# Editing a minibinder against an Azospirillum head-tail connector protein

The binder covered a mostly helical surface of the phage gp6-like head-tail connector protein from Azospirillum. Alanines and leucines formed the middle of this surface, with aromatic and charged side chains around them.

Target sequence: MPFVTLDEAKAHLRVDGADEDADIALKLAAAEELVGQSLGRPVPWSDGAGLPVPVPASVKAAALLILADLYANREGVAAGLSLADNPTLERLLSFHRKVSVA

Starting binder sequence: MNEEKSAAERLEEAFERGYPEVLEFQSDMTDAVRTSDSVEDLKELYEKHAEKIEDEMVKETIELMLNFFINLFKRVQRRKAQ

Co-folded model of the target and the binder:
């Protein structure tokens, strides 16, 4: 289940109208997938009692940053998107990464 | 029933309290990447937001985000020049 709505994404990008909805939704889904991959867990996730954990604000912020990057570049670009070694994304996501227990 | 909170938990709670300010900054900067003429415009926008924010952890976060948006702006400008 997505943790950022299309309406939230459009408000964040300041996009009116529906002409770009399919493109924004695709980029939003990609951003959310990248966040989950970085965290090593599904988002949203559950606590030890099986209750859903509200998605942290920092995790939502990270998804919206990635969306902004994808939207501003418009030409889906492996070369243009630099998520690896990104201090801003590390700051937002590192606390919430899944801790492996040996 | 007073649970001890780690330093990391306290930092995340401060961010949660400051998230509306962070979100407003992110949204302004996302628009500014597409509409600004120079990195200096982005820095001016950052300063306007930073002066209104009292929480030091929130200010540090938007400072890191400024770097993110400067790099994005440069990529967008390089693409336009090509």
């Amino acid at each position: 289940m997505p943790f950022v709505t299309l309406d939230e994404a459009k408000a964040h990008l300041r996009v009116d109208g529906a002409d770009e909805d399919a493109d924004i939704a695709l980029k939003l889904a990609a951003a959310e997938e990248l966040v989950g991959q970085s965290l090593g867990r599904p988002v949203p996730w559950s606590d030890g009692a099986g209750l859903p954990v509200p998605v942290p604000a920092s995790v939502k912020a990270a998804a919206l940053l990635i969306l902004a990057d994808l939207y501003a570049n418009r030409e889906g670009v492996a070369a243009g998107l630099s998520l690896a070694d990104n201090p801003t994304l590390e700051r937002l996501l590192s606390f919430h990464r899944k801790v492996s227990v040996a | 029933m007073n649970e001890e909170k780690s330093a990391a938990e306290r930092l995340e709670e401060a961010f949660e309290r400051g998230y509306p300010e962070v979100l407003e900054f992110q949204s302004d900067m996302t628009d500014a990447v597409r509409t600004s003429d120079s990195v200096e415009d982005l820095k001016e926008l950052y300063e306007k937001h930073a002066e209104k924010i009292e929480d030091e952890m929130v200010k540090e976060t938007i400072e890191l985000m400024l770097n993110f948006f400067i790099n994005l702006f440069k990529r967008v400008q390089r693409r336009k020049a090509q």

The 82-residue minibinder met the target with its first and third helices. The first ran from target Phe95 past Ala57 and Ala61 to His12 and Arg14, while the third lay against target Arg91, Thr88, Leu65 and Ala72. All complexes were modeled, and the binding outcomes were predicted from them rather than measured. Each trial was built on, and compared with, the best design so far, called the current lead.

## Trial 1: F15M/Q26M

F15M/Q26M was predicted to improve binding over the starting design. In the binder's first helix, Gln26 had touched target His12, Ala61 and Leu65 and hydrogen-bonded to the Ala61 backbone. Met26 gave up that bond and lay against target Ala61, Leu64 and Leu65, a nonpolar patch that plausibly suited a thioether better than an amide.

Binder Met15 kept the phenylalanine's contacts with target Ala57 and Ser58 but lost Ala61 and Leu92. Nearby, binder Glu12 gained contact with target Pro56 and hydrogen bonds to the backbone of Ala57 and Ser58. Neither edit could be credited alone, and both were carried forward.

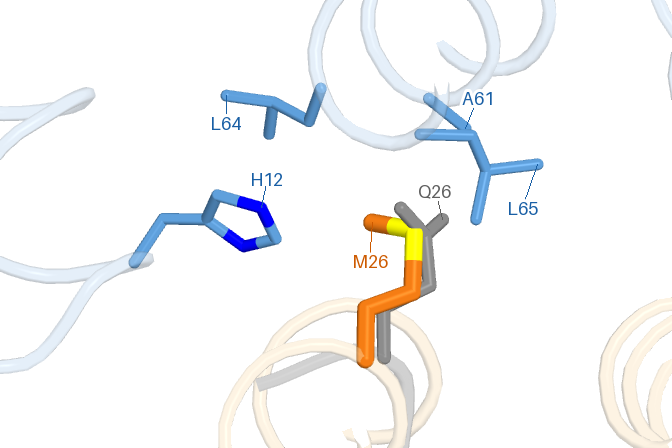
Q26M among target His12, Ala61, Leu64 and Leu65, with the old side chain gray, the new one orange and the target's residues blue. In every panel, a dashed line is a polar contact in that particular model; some don't hold up in repeat predictions, and the text doesn't count them.

## Trial 2: E12A/T61M

Predicted affinity increased with E12A/T61M. Binder Glu12 had hydrogen-bonded to target Ala57, Ser58 and His96, whereas Ala12 simply rested against target Phe95. In the third helix, Thr61's hydrogen bond to target Arg91 gave way to contact between Met61 and target Leu92. Binder Glu9, Met15 and Glu16 also reached target Phe95, Leu92 and Pro56, respectively, while binder Glu60 lost its salt bridge to target Arg91.

Both edits traded hydrogen bonds for nonpolar contact. Polar groups must shed water to pair at an interface, so those bonds may have been worth little overall. The pair entered the current lead.

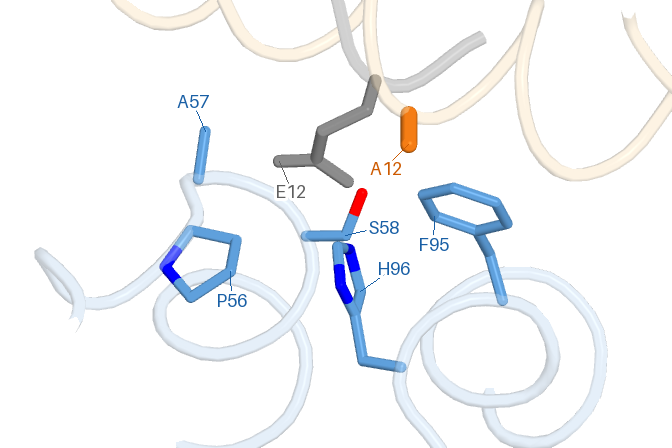
E12A beside target Pro56, Ala57, Ser58, Phe95 and His96.

## Trial 3: A8E/E9Q

A8E/E9Q left predicted binding about the same. Both positions, early in the binder's first helix, touched target Phe95 before and after, suggesting that this contact depended little on charge. Binder Glu16 lost contact with target Pro56. Neither edit was kept.

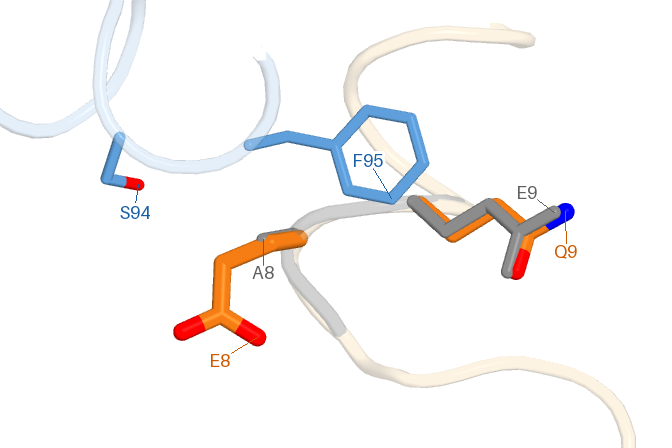
A8E/E9Q near target Ser94 and Phe95.

## Trial 4: M1S/D31F

M1S/D31F was predicted to strengthen binding. Binder Asp31, in the first helix, had only grazed target Arg14, while Phe31 packed against it. An aromatic ring can lie along an arginine's flat guanidinium group or its aliphatic stem, which may have offered more than a poorly placed opposite charge. Binder Glu16 lost contact with target Pro56.

Binder position 1 had no stable contact in either form, so D31F was the likelier cause, although it was not tested alone. This variant became the current lead.

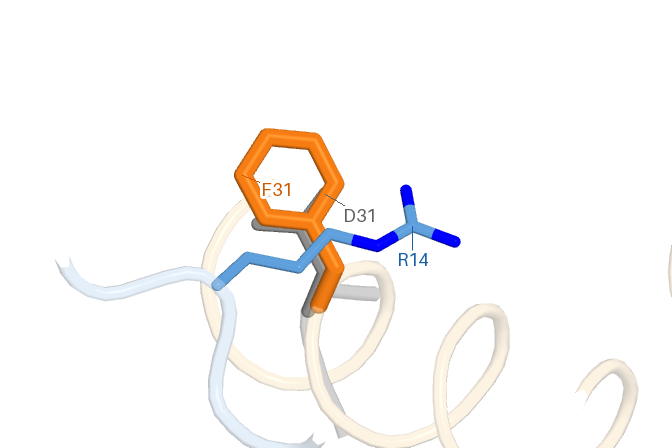
D31F next to target Arg14.

## Trial 5: M26H/R34Y

M26H/R34Y ranked far lower than the current lead and was dropped. Binder Met26 had covered target Ala61, Leu64 and Leu65, and binder Arg34 had touched target Tyr71 and hydrogen-bonded to the Leu13 backbone. The variant could not be placed reliably on the target, so its contacts were unknown. A polar imidazole on the nonpolar patch, the loss of the arginine's interactions, or both could have been responsible.

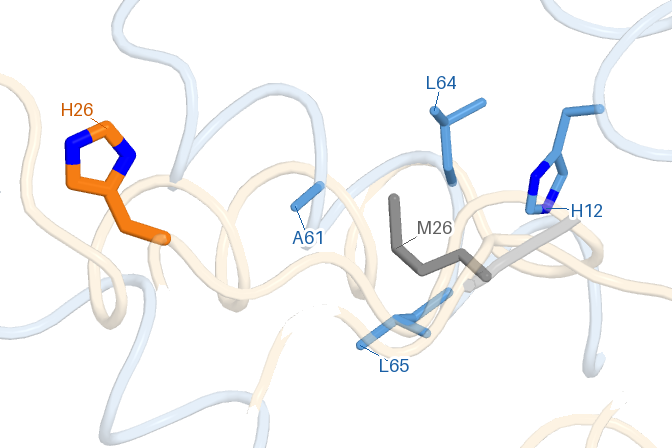
M26H, overlaid on the earlier design's pose, with target His12, Ala61, Leu64 and Leu65.

## Trial 6: A7P/M29A

Predicted affinity was essentially unchanged by A7P/M29A. Neither first-helix position engaged the target consistently, before or after. Proline usually disrupts a helix, but it may have been tolerated here because it sat near the helix's start. The current lead stayed in place.

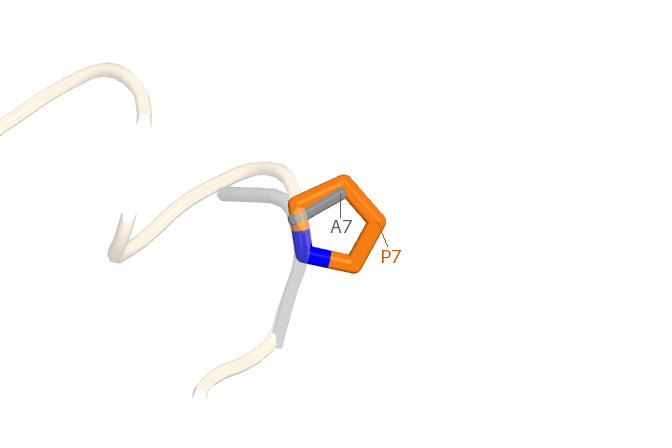
A7P, with no target residue close enough to be drawn.

## Trial 7: A7P/A8E

A7P/A8E ranked about level with the current lead and was not adopted. Binder Pro7 stayed clear of the target, and Glu8 touched target Phe95 as alanine had. The longer, charged side chain found no additional partner.

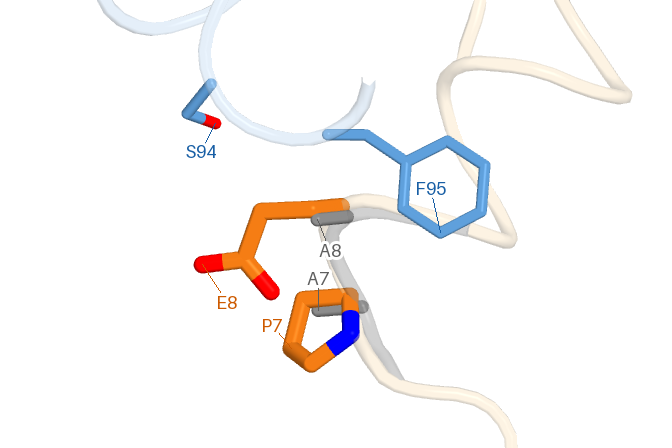
A7P/A8E near target Ser94 and Phe95.

## Trial 8: Y19F/L72F

Y19F/L72F was predicted to impair binding. Binder Tyr19 had touched target Ala57, and Phe19 added Lys60 and Ala61. In the third helix, Phe72 kept leucine's contacts with target Asp69 and Ala72 and added Ala68. Binder Met26 gained target His12, while binder Thr30 lost target Leu13.

These mostly broader contacts did not explain the decline. The lost hydroxyl or the bulkier ring at position 72 may have mattered, and both edits were discarded.

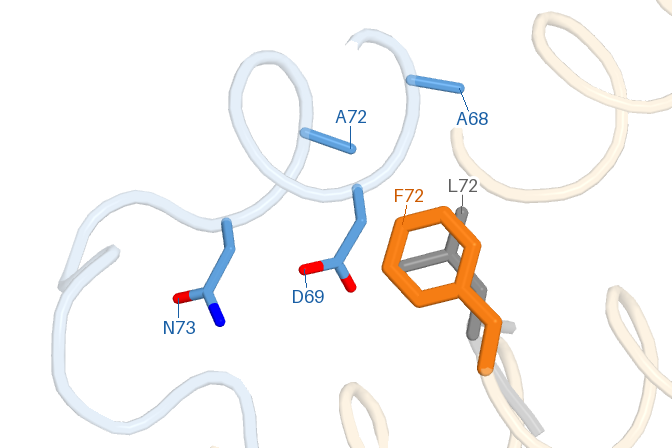
L72F beside target Ala68, Asp69, Ala72 and Asn73.

## Trial 9: A7P/E9Q

With A7P/E9Q, predicted binding held steady. Binder position 7 again made no lasting contact, and Gln9 lay against target Phe95 as glutamate had, so the charge there appeared dispensable. The current lead was retained.

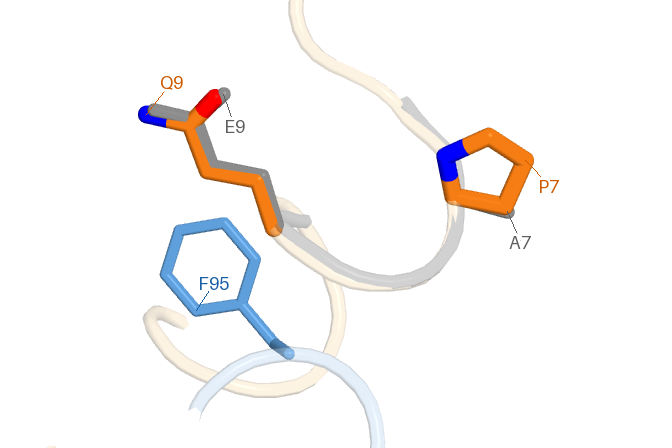
A7P/E9Q with target Phe95.

## Trial 10: A8E/K74R

A8E/K74R made no appreciable difference to the ranking and was set aside. Binder Glu8 preserved the contact with target Phe95. In the third helix, one positive side chain replaced another at position 74, and neither settled against the target.

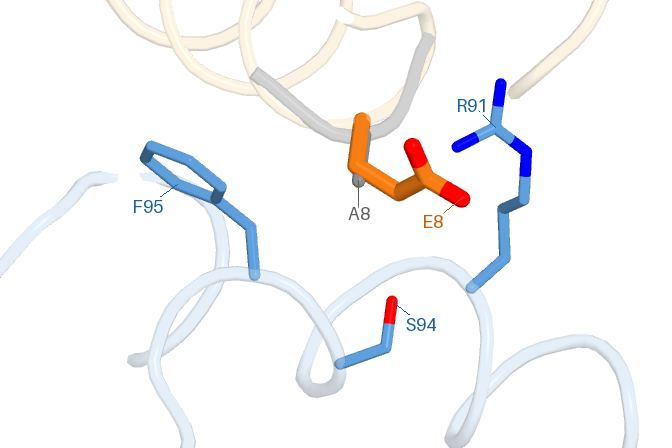
A8E near target Arg91, Ser94 and Phe95.

## Trial 11: M61F/L72A

Predicted affinity decreased with M61F/L72A. Binder Phe61 retained methionine's contacts with target Arg91 and Leu92 and added Thr88, which binder Met65 no longer reached. Binder Leu72 had leaned on target Asp69 and Ala72, but its alanine replacement only brushed Asp69. Elsewhere, binder Met26 and Thr30 gained packing against target His12, and binder Arg34 against target Ala72.

Shortening position 72 plausibly removed useful packing, though the rigid ring at 61 could also have disturbed its neighbors. Neither edit was carried forward.

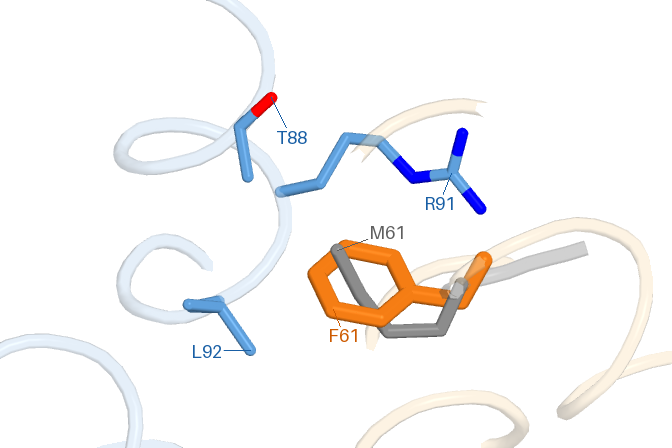
M61F among target Thr88, Arg91 and Leu92.

## Trial 12: E9Q/E47K

E9Q/E47K ranked alongside the current lead without replacing it. Binder Gln9 still touched target Phe95. Position 47, in the binder's second helix, had no regular partner on the target, which probably explained why its charge could be reversed.

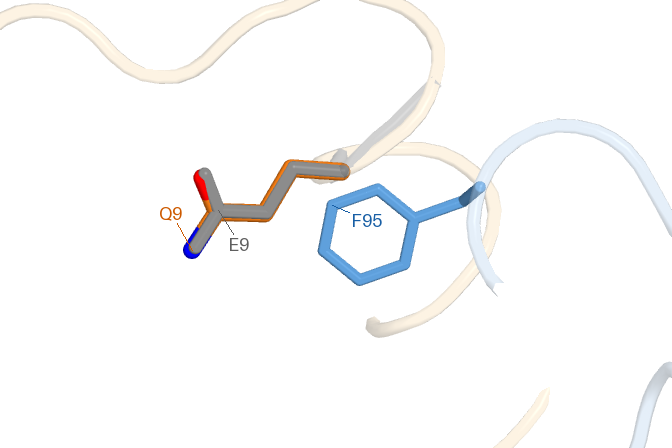
E9Q beside target Phe95.

## Trial 13: A8E/K48E

A8E/K48E was predicted neither to strengthen nor to weaken binding. The contact between binder position 8 and target Phe95 persisted, and second-helix position 48 stayed off the interface with either charge. The edits were not kept.

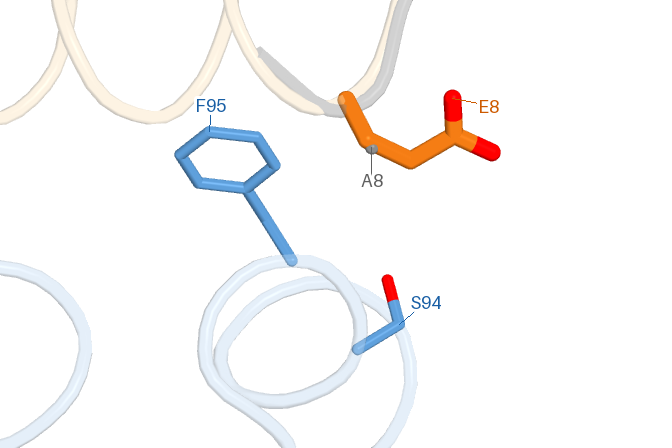
A8E next to target Ser94 and Phe95.

## Trial 14: A8E/A14G

The ranking hardly moved with A8E/A14G, so the current lead stood. Binder Glu8 again met target Phe95, and binder position 14 had no stable contact as alanine or glycine. Glycine tends to destabilize helices, but no such cost was evident in this prediction.

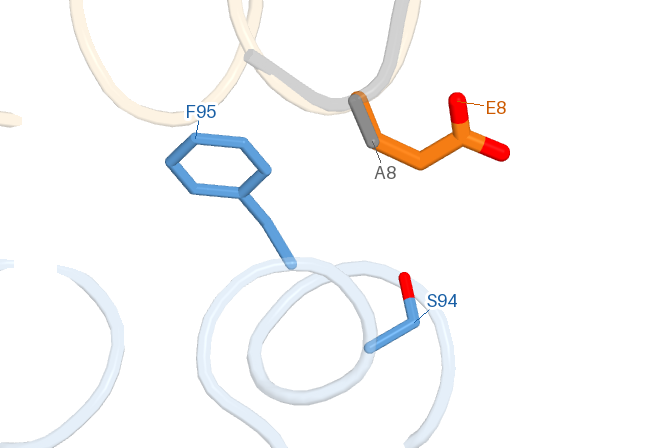
A8E with target Ser94 and Phe95.

## Trial 15: E9F/M26K

E9F/M26K was predicted to weaken binding greatly and was rejected. Binder Glu9 had touched target Phe95, and Met26 had occupied the patch of target Ala61, Leu64 and Leu65. No dependable arrangement of the new complex emerged.

Burying lysine's charge among nonpolar side chains would be costly, a reading consistent with the result for M26H/R34Y. Each replacement of Met26 came with another edit, however, so its role remained an inference.

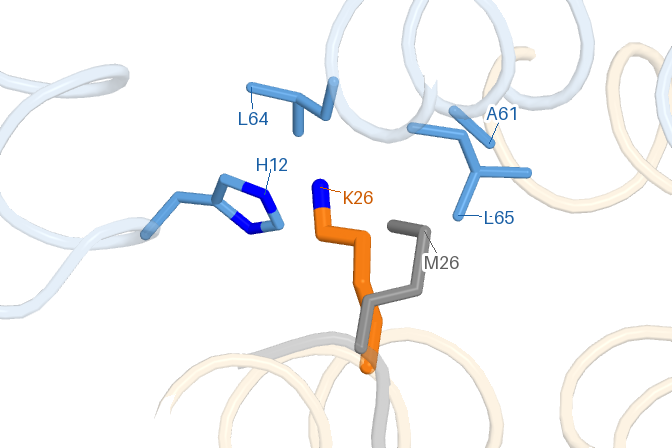
M26K, overlaid on the earlier design's pose, with target His12, Ala61, Leu64 and Leu65.

## Trial 16: E4G/E9Q

E4G/E9Q left predicted affinity roughly where it was. Binder position 4, in the loop before the first helix, held no persistent contact in either form, and Gln9 maintained the contact with target Phe95. Neither edit was adopted.

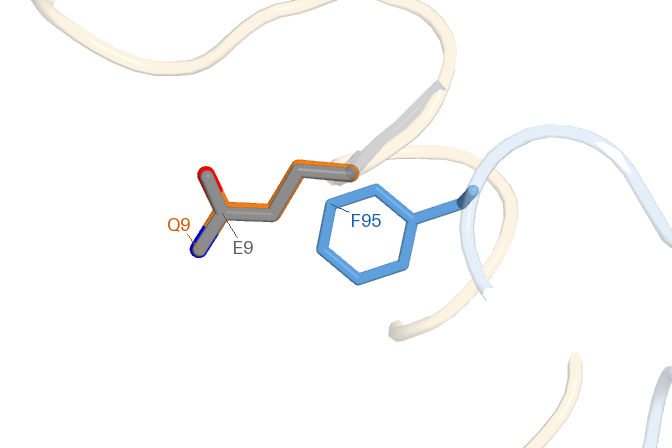
E9Q near target Phe95.

## Trial 17: Y19W/L64V

Y19W/L64V ranked about the same as the current lead. Binder Trp19 extended beyond target Ala57 to Lys60, Ala61 and Leu64. In the binder's third helix, Val64 kept leucine's packing and backbone hydrogen bond with target Thr88 but lost Arg91, and binder Met65 lost target Thr88. A gain on one helix may have offset a loss on the other, or both edits may have been neutral. The current lead was unchanged.

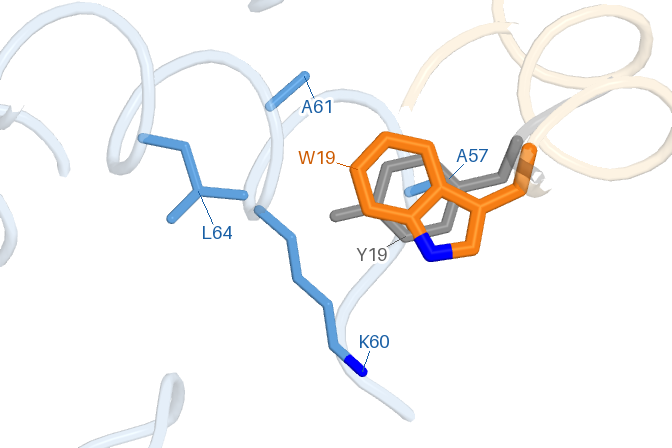
Y19W beside target Ala57, Lys60, Ala61 and Leu64.

## Trial 18: S27E/M61W

No clear change in predicted binding followed S27E/M61W. Binder Ser27 had hydrogen-bonded to target Arg14 and the His12 backbone. Glu27 touched both residues but formed no salt bridge, despite its complementary charge. Binder Trp61 reached the same target residues as methionine, Arg91 and Leu92.

Binder Met26 gained target His12, while binder Met15, Thr30 and Met65 lost target Leu92, Leu13 and Thr88, respectively. The larger side chains seemed to redistribute contact without a net benefit, and they were not retained.

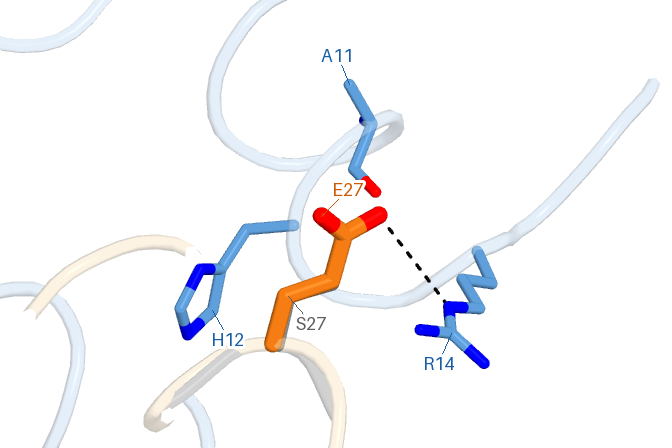
S27E near target Ala11, His12 and Arg14.

## Trial 19: E4K/M15E

Predicted affinity decreased sharply with E4K/M15E. Binder Met15 had lain against target Ala57, Ser58 and Leu92. Glu15 hydrogen-bonded to target Ser58 and His96 but lost Ala57 and Leu92. Binder Glu9 and Ala12 also left target Phe95, and binder Glu16 lost its hydrogen bond to the target Ala57 backbone.

Binder position 4 remained off the interface, making M15E the more probable cause. The new hydrogen bonds apparently could not repay the lost packing and the cost of placing a charge there. Both edits were dropped.

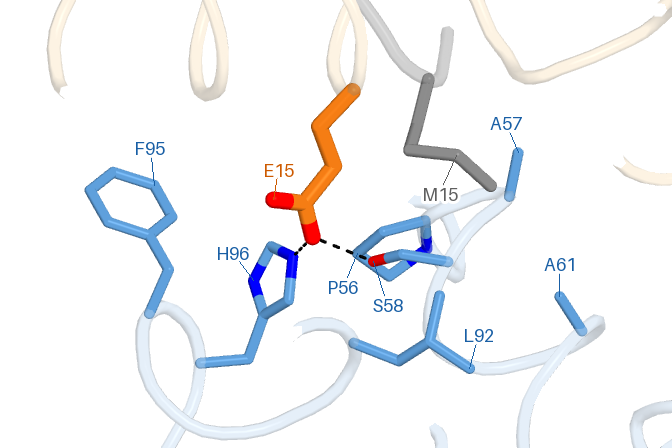
M15E among target Ala57, Ser58, Leu92, Phe95 and His96.

## The final design: E12A/F15M/Q26M/D31F/T61M with M1S

The best design overall came from trial 4 and included the edits of trials 1 and 2. It ranked far higher than the starting design, and its interface was modeled with confidence.

Final binder sequence: SNEEKSAAERLAEAMERGYPEVLEFMSDMTFAVRTSDSVEDLKELYEKHAEKIEDEMVKEMIELMLNFFINLFKRVQRRKAQ

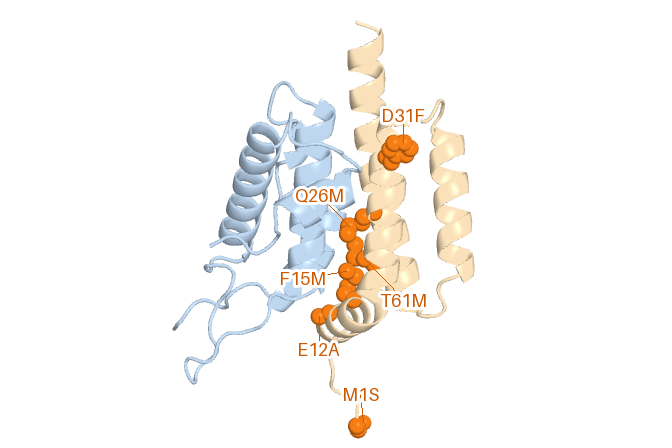
The whole final complex, with the target pale blue, the binder pale orange and the side chains that differ from the start as orange spheres.

## What the predictions favored at this target

The predictions favored flexible nonpolar side chains over the target's alanines and leucines. Binder Met26 covered target Ala61, Leu64 and Leu65, while binder Met15 and Met61 converged on target Leu92. On either side, the favored design placed a small alanine at binder position 12 against target Phe95 and an aromatic ring at 31 against target Arg14. Because edits came in pairs, these individual preferences were inferred.

Unedited binder residues completed the modeled interface. Met65, Phe68 and Phe69 gathered around target Leu65, and Asp28, Glu60 and Arg75 formed salt bridges with target Arg14, Arg91 and Asp69, respectively.

The clearest things to avoid were polar or charged side chains at binder position 26 and a negative charge at 15, which accompanied the largest predicted losses. Leucine looked the safest choice at binder position 72, since variants with either phenylalanine or alanine ranked lower. A8E, E9Q and edits away from the interface generally made little difference, and larger rings at binder positions 19 and 61 brought no predicted gain in the pairs tried.